The target was the acyl-coenzyme A thioesterase PaaI from Candidatus Hydrogenedentes.

Target sequence: MDLLREYFKGDKLAATLGMTIERIEPGAAVVTMPLAECHQNGLGSAHGGALFSLADFCFAVASNSHGRVAVAINCTISFHRGIRSGVLTATAREIHCGATIAAYIVEITDEQHKSIATFQGQVFRTQNTIEAVLAERKAAGQEKDPD

Starting minibinder sequence: SPEEEEEERVLEAFDEENDRIAEEIDRAEREGNEEDLREAIALLLQPAEPQMAYLLEQERRRQ

In silico complex, binder last:
Amino acid sequence: MDLLREYFKGDKLAATLGMTIERIEPGAAVVTMPLAECHQNGLGSAHGGALFSLADFCFAVASNSHGRVAVAINCTISFHRGIRSGVLTATAREIHCGATIAAYIVEITDEQHKSIATFQGQVFRTQNTIEAVLAERKAAGQEKDPD
Amino acid sequence: SPEEEEEERVLEAFDEENDRIAEEIDRAEREGNEEDLREAIALLLQPAEPQMAYLLEQERRRQ
């Protein structure tokens, strides 16, 4: 799982929005995001795009947890409750994993475990591996910084 | 159980369909055939919605 944590440090949107991977297991993930000003819509509540991004990142962590690069092909989110402050928790679980297509559910909850949003998505599981992508990043970093 | 056996059979059928389409994607990429690749990717997306609907229904029944 340390390899996956390193891989996901490359997700710039997740880093910008302050997301933390709390747990990674095969087909499962838990991600937290403390709400801050950058997440606010014009009414001061969590922006739907920020909620989607949190669910999507948690979905990406869970779907890539088997070591193959997996890319989203469809996603649906339902928003159940507004929220203005506190720490959001996204929890992803695998509901099916075939060789090509896998499916996940993500729940976003508040600190009182109330449901904020529910997300479902499917990924296409590519033949590329997390290990191969990290090796490419290391090689590319050495080229760009020749010092 | 009969319900678990039926679910397994349905999921195997989903996987076989998806894997067949994935083989077409791989072939089209190797041959550099852009039209076939576009068509195969579109075919992959078509069964995804009913497969997801089935999976969500099974999850609801487990609760």

All structures and binding outcomes here were computed, and none was tested by experiment.

## Trial 1

The starting design received E to K at position 49, M to I at 52 and L to R at 56. These substitutions were predicted to reduce affinity sharply, and were dropped. The variant could not be placed reliably on the target. In the binder's second helix, M52 had lain across target A103, Q120, G121 and Q122, L56 had met I105 and Q120, and E49 had grazed Q122. Branching and new positive charge may have fitted this strand surface badly.

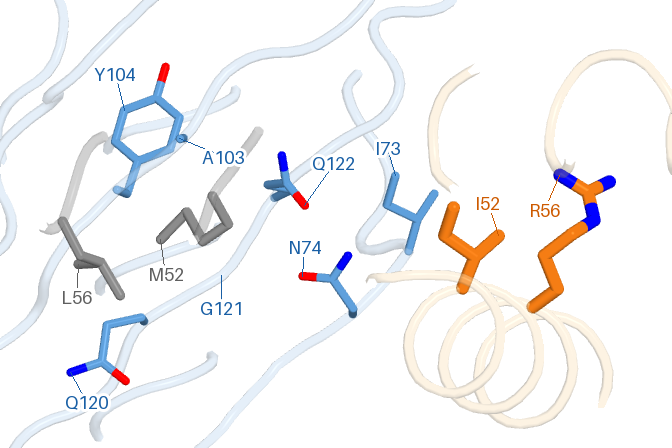
M to I at 52 and L to R at 56, laid onto the earlier pose near A103 and Q120 to Q122, with old side chains gray, new ones orange and target residues blue. These views use one predicted model apiece and draw its polar contacts as dashes; some don't hold up in repeat predictions, and the text doesn't count them.

## Trial 2

The first helix received N to L at position 18 and E to Q at 24. Put simply, the binder was expected to stick far less tightly, so the starting design stayed. N18 had rested against target T100 and I101, while E24 had no consistent contact. No dependable complex emerged, and the contacts did not explain why.

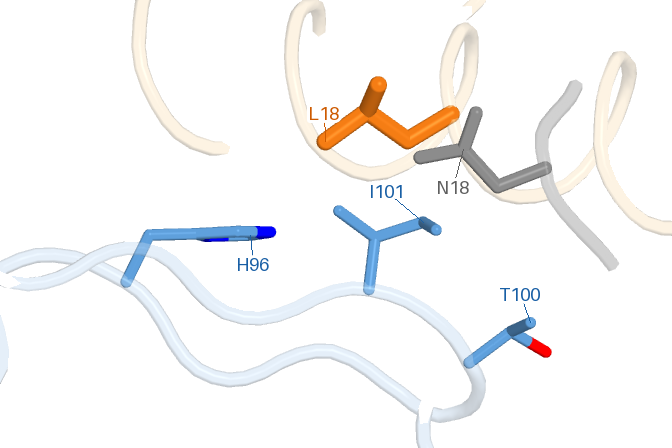
N to L at 18, with target H96, T100 and I101.

## Trial 3

N to L at position 18 was joined by E to A at 16 and Q to E at 46. Against the running best, this was predicted to give a better binder, and all three were carried forward. L18 met target T100 and I101 as asparagine had, while positions 16 and 46 stayed off the target. Binder Q51 gained hydrogen bonds to H96 and Q122. Leucine plausibly suited the nonpolar I101, but its opposite showing in trial 2 meant it could not take the credit alone.

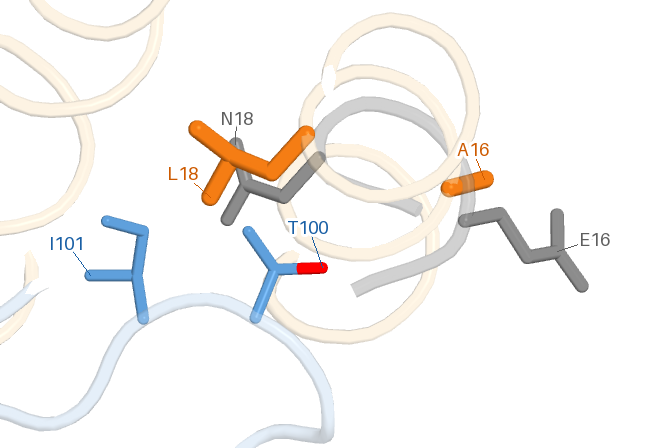
N to L at 18 and E to A at 16, with target T100 and I101.

## Trial 4

With L to H at position 45 and E to D at 49, predicted recognition of the target deteriorated severely, and neither was kept. Binder L45 had leaned on target I73 and N74, and E49 had brushed N74 and Q122. The variant had no trustworthy pose. A polar histidine may have been a poor partner for I73, though the shorter acid could also have mattered.

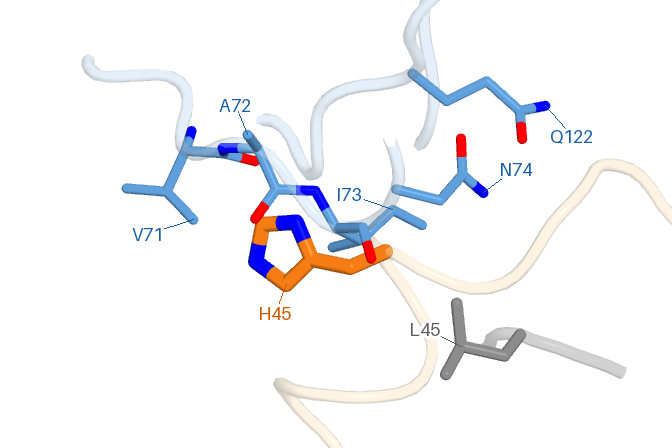
L to H at 45, laid onto the earlier pose near target I73 and N74.

## Trial 5

The substitutions A to S at position 22 and L to P at 45 greatly reduced predicted affinity and were discarded. Binder A22 had touched target T100, and L45 had covered I73 and N74, but no reliable binding mode remained. Proline lacks the backbone NH needed for helical hydrogen bonding, so it may have distorted the second helix as well as removing leucine's contacts.

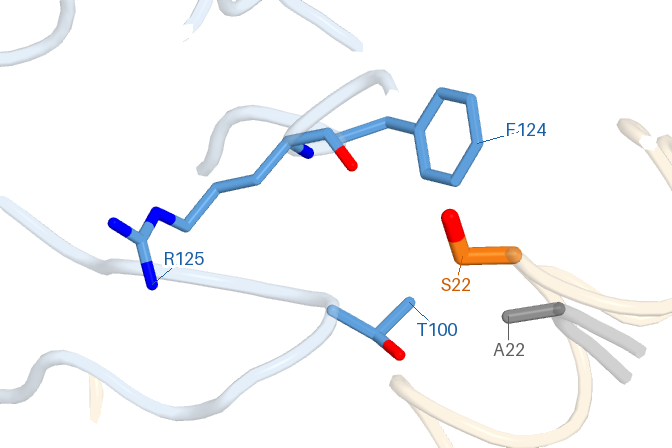
A to S at 22, laid onto the earlier pose near target T100 and F124.

## Trial 6

D to Q at position 26 and Q to Y at 51 made the modelled binder stick much less tightly, and the running best stood. Binder Q26 made fuller contact with target Q127 than aspartate had. Y51 lay against H96 and still hydrogen-bonded to it, but lost the bond to Q122. Glutamine's flexible amide apparently reached Q122 in a way the rigid ring could not.

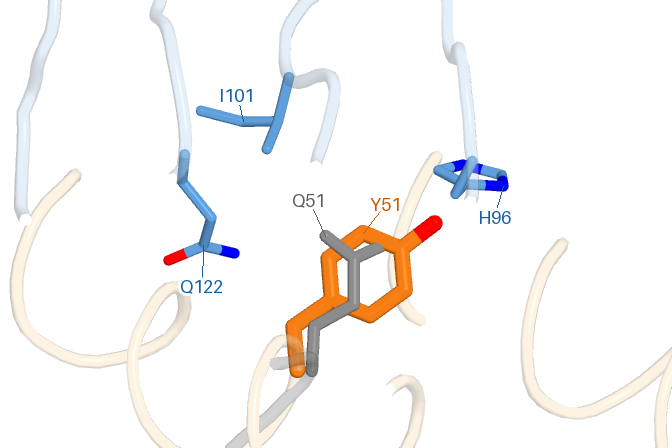
Q to Y at 51, with target H96, I101 and Q122.

## Trial 7

Against the running best, A to L at position 40 and P to Q at 50 were predicted to give a better binder, and both were adopted. Neither second-helix position held a contact with the target, before or after. Elsewhere, binder D15 settled against target H96 and E59 against I105, while L18 lost T100 and L45 loosened from I73. The benefit was probably indirect: replacing proline may have steadied the helix, or leucine may have improved the binder's own packing.

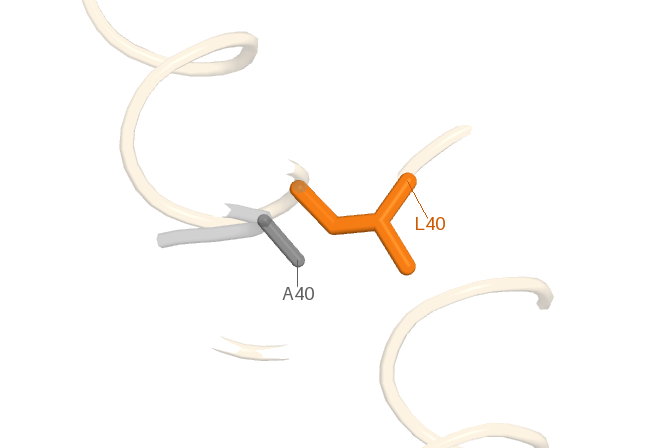
A to L at 40, with no target residue close enough to draw.

## Trial 8

With L to F at both positions 45 and 55, recognition was expected to deteriorate markedly, so both leucines stayed. Binder F45 engaged target I73 more fully, and F55 added A103 to leucine's contacts with I95 and H96. However, binder L11 lost its contact with H96, Q51 its hydrogen bond to H96, and L56 its contact with I105. The larger rings seemed to gain local contact at their neighbours' expense.

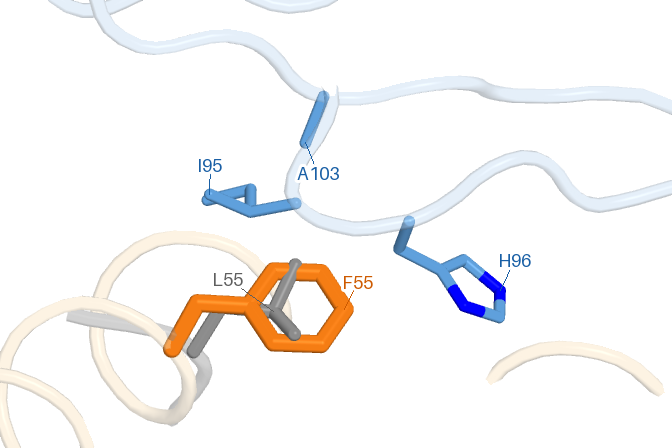
L to F at 55, with target I95, H96 and A103.

## Trial 9

The substitutions I to Y at position 25 and M to T at 52 were predicted to reduce affinity steeply and were set aside. No credible pose was found. Binder I25 had only skimmed target F124, whereas M52 had spanned A103 and Q120 to Q122. Short, polar threonine probably could not cover that patch, although tyrosine's bulk may also have interfered.

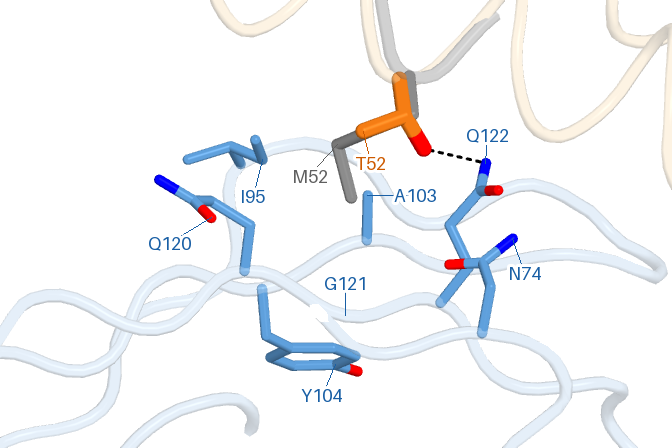
M to T at 52, with target A103, Q120, G121 and Q122.

## Trial 10

This trial combined A to N at position 48, M to W at 52 and E to Q at 59. The binder was predicted to stick far less tightly, and none was retained. Binder A48 had made a backbone hydrogen bond to target Q122, and E59 a salt bridge with R93. The variant's placement was too uncertain to assign contacts. Larger side chains at 48 and 52 may have crowded the strands, and neutral glutamine could not pair charges with R93.

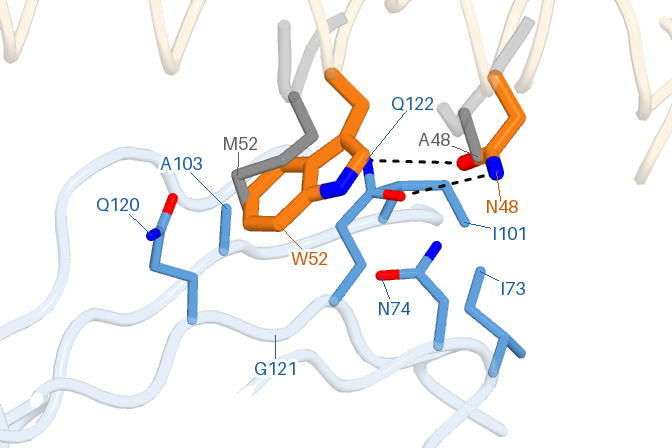
M to W at 52 and A to N at 48, with target I101, A103 and Q120 to Q122.

## Trial 11

E to A at position 29 and P to V at 47 gave a better predicted binder than the running best, and both were carried forward. Neither position had lasting contact with the target in either form. Binder L45 regained target I73, while A22 lost T100 and Q51 lost its hydrogen bond to H96, keeping the one to Q122. These shifts did not clearly explain the gain. As in trial 7, removing a proline may have helped the second helix hold its shape.

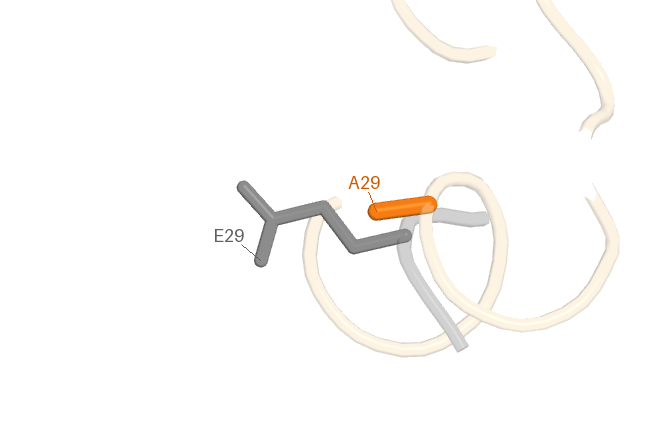
E to A at 29, with the old binder laid onto the new pose and no target residue close enough to draw.

## Trial 12

With L to Y at position 55 and L to I at 56, computed recognition deteriorated badly, and the pair was rejected. Binder Y55 kept target I95 but lost H96, and I56 kept Q120 but lost I105. M52 picked up I95, while E59 lost both I95 and its salt bridge with R93. A ring and a branch nearer the backbone may have unseated this end of the helix.

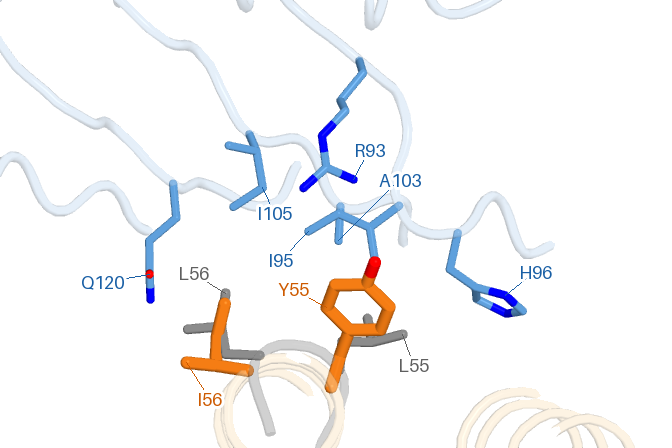
L to Y at 55 and L to I at 56, with target R93, I95, H96, I105 and Q120.

## Trial 13

The substitutions L to F at position 11 and M to I at 52 caused a large drop in predicted affinity and were not kept. Binder F11 met target H96 as leucine had. I52 still touched Q120 to Q122 but no longer reached A103. This suggested that methionine's unbranched length mattered beyond its hydrophobicity, though a cost from F11 could not be excluded.

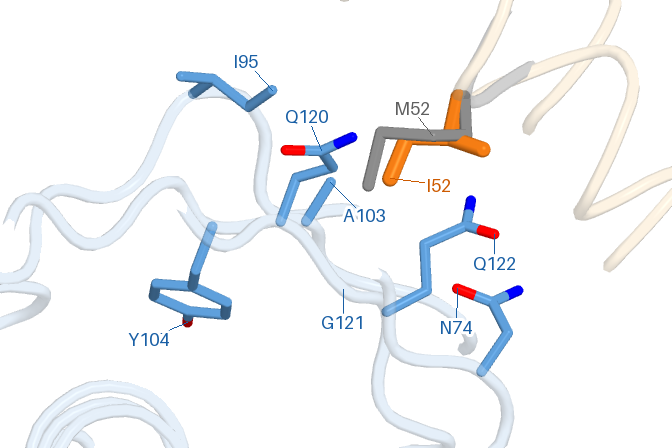
M to I at 52, with target A103, Q120, G121 and Q122.

## Trial 14

Put simply, M to D at position 52 and E to L at 59 were expected to make the binder stick less tightly, and both were dropped. Binder D52 retained only target Q122, and L59 only I95, giving up I105 and the R93 salt bridge. A48 gained I101, but Q51 lost its hydrogen bond to Q122. The pair likely put charge where nonpolar cover was needed and removed it where it had a partner.

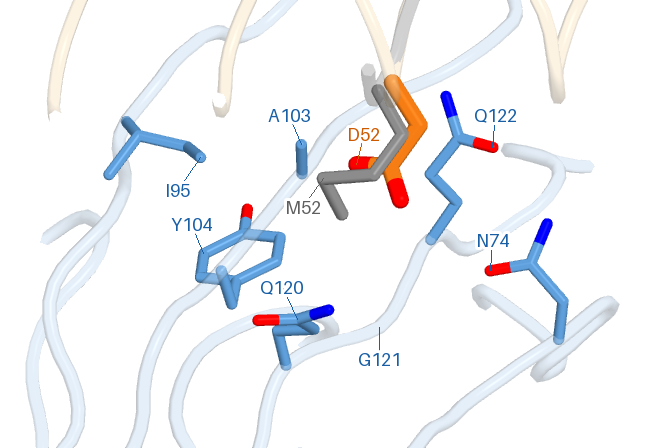
M to D at 52, with target A103, Q120, G121 and Q122.

## Trial 15

Against the running best, D to S at position 19 and A to G at 48 were predicted to leave a poorer binder, so neither was adopted. Binder S19 still hydrogen-bonded to target T100, and G48 kept the backbone bond to Q122. The contacts therefore offered no explanation. Glycine's flexibility may have weakened the helix, or serine may have made a weaker bond than aspartate.

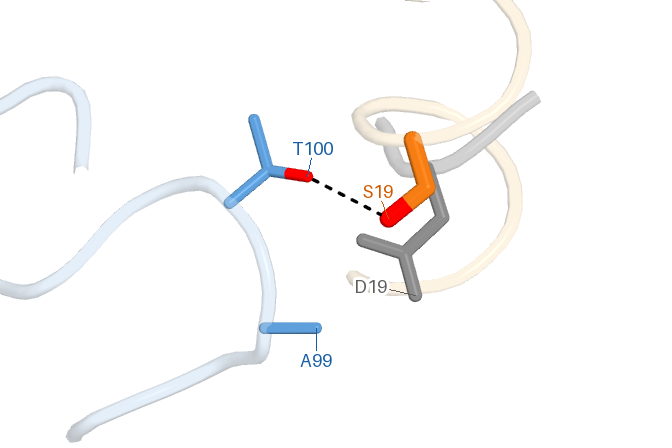
D to S at 19, with target A99 and T100.

## Trial 16

With L to I at position 11, L to T at 44 and L to H at 56, recognition was predicted to deteriorate greatly, and the running best was unchanged. Binder I11 kept target H96. T44 lost leucine's contact with F124 and only grazed I101. H56 stayed against Q120 and gained a hydrogen bond to it, but lost I105. The new bond apparently did not repay the lost hydrophobic contacts.

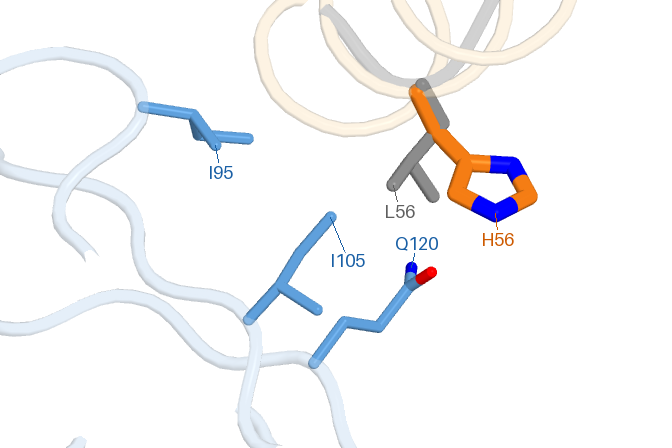
L to H at 56, with target I95, I105 and Q120.

## Trial 17

The substitutions L to V at position 45 and Q to H at 51 reduced predicted affinity and were discarded. The shorter binder V45 no longer held target I73. H51 lay against H96 instead of hydrogen-bonding to Q122, and binder L55 lost I95. As in trial 6, a ring at 51 favored H96 over Q122, which may have contributed to the decline.

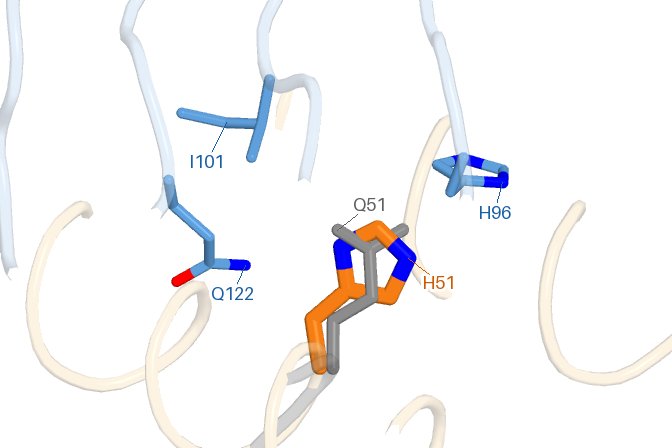
Q to H at 51, with target H96, I101 and Q122.

## Trial 18

L to I at position 18, L to F at 56 and E to L at 59 were predicted to make the binder stick less tightly, and were not retained. Binder I18 added target T100 and F56 added I95, but L59 again lost I105 and the R93 salt bridge. Q51 switched its hydrogen bond from Q122 to H96, and M52 lost Q120. The added contacts seemed insufficient to offset these losses.

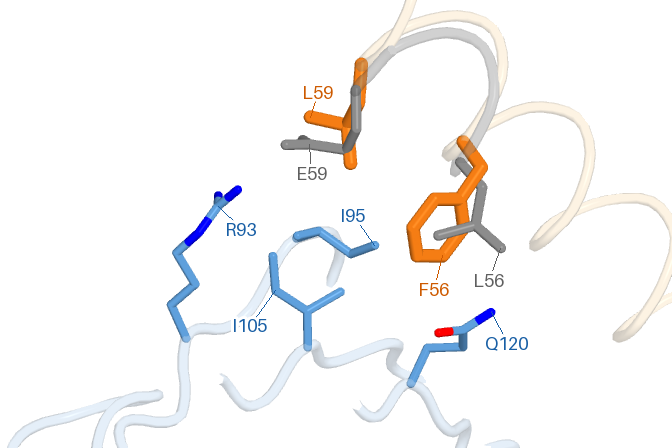
L to F at 56 and E to L at 59, with target R93, I95, I105 and Q120.

## The final design

The overall best came from trial 11. It had a confidently modelled interface and was predicted to bind far better than the start. It carried E to A at 16, N to L at 18, E to A at 29, A to L at 40, Q to E at 46, P to V at 47 and P to Q at 50. Of these positions, only 18 consistently touched the target.

Final sequence: SPEEEEEERVLEAFDAELDRIAEEIDRAAREGNEEDLRELIALLLEVAEQQMAYLLEQERRRQ

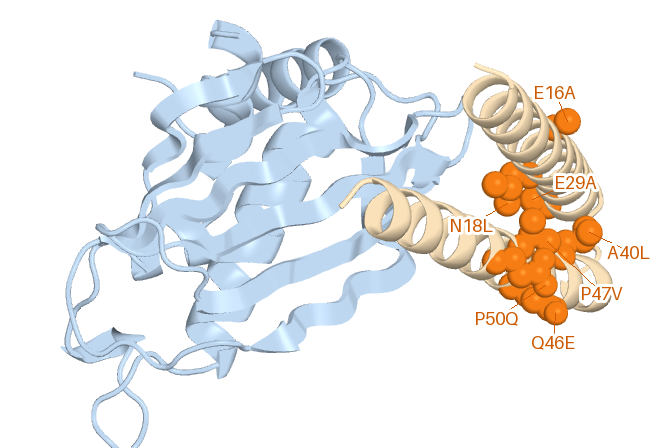
The final complex, with the target pale blue, the binder pale orange and side chains differing from the start as orange spheres.

## What the predictions favored

Substitutions always came in groups, so preferences at single positions remained inferences. The predictions favored a second helix presenting medium-sized, nonaromatic hydrophobic side chains to the target's strands. Binder M52 supplied a long, flexible chain across A103 and Q120 to Q122, and every variant replacing it fared worse. Leucines served at 44 against target F124, 45 against I73, 55 against I95 and H96, and 56 against I105 and Q120.

The favored polar anchors were an acid at binder position 59 for target R93, and both glutamine at 51 and the backbone of a small alanine at 48 for Q122. On the binder's first helix, L11 and D15 met H96, L18 met I101, and D19 hydrogen-bonded to T100.

The predictions argued against shortening the hydrophobic side chains, making them polar or aromatic, removing the charge at 59, or putting proline or glycine in the second helix. Gains came mostly with changes away from the interface, including replacement of that helix's prolines, while its contacting side chains were left intact.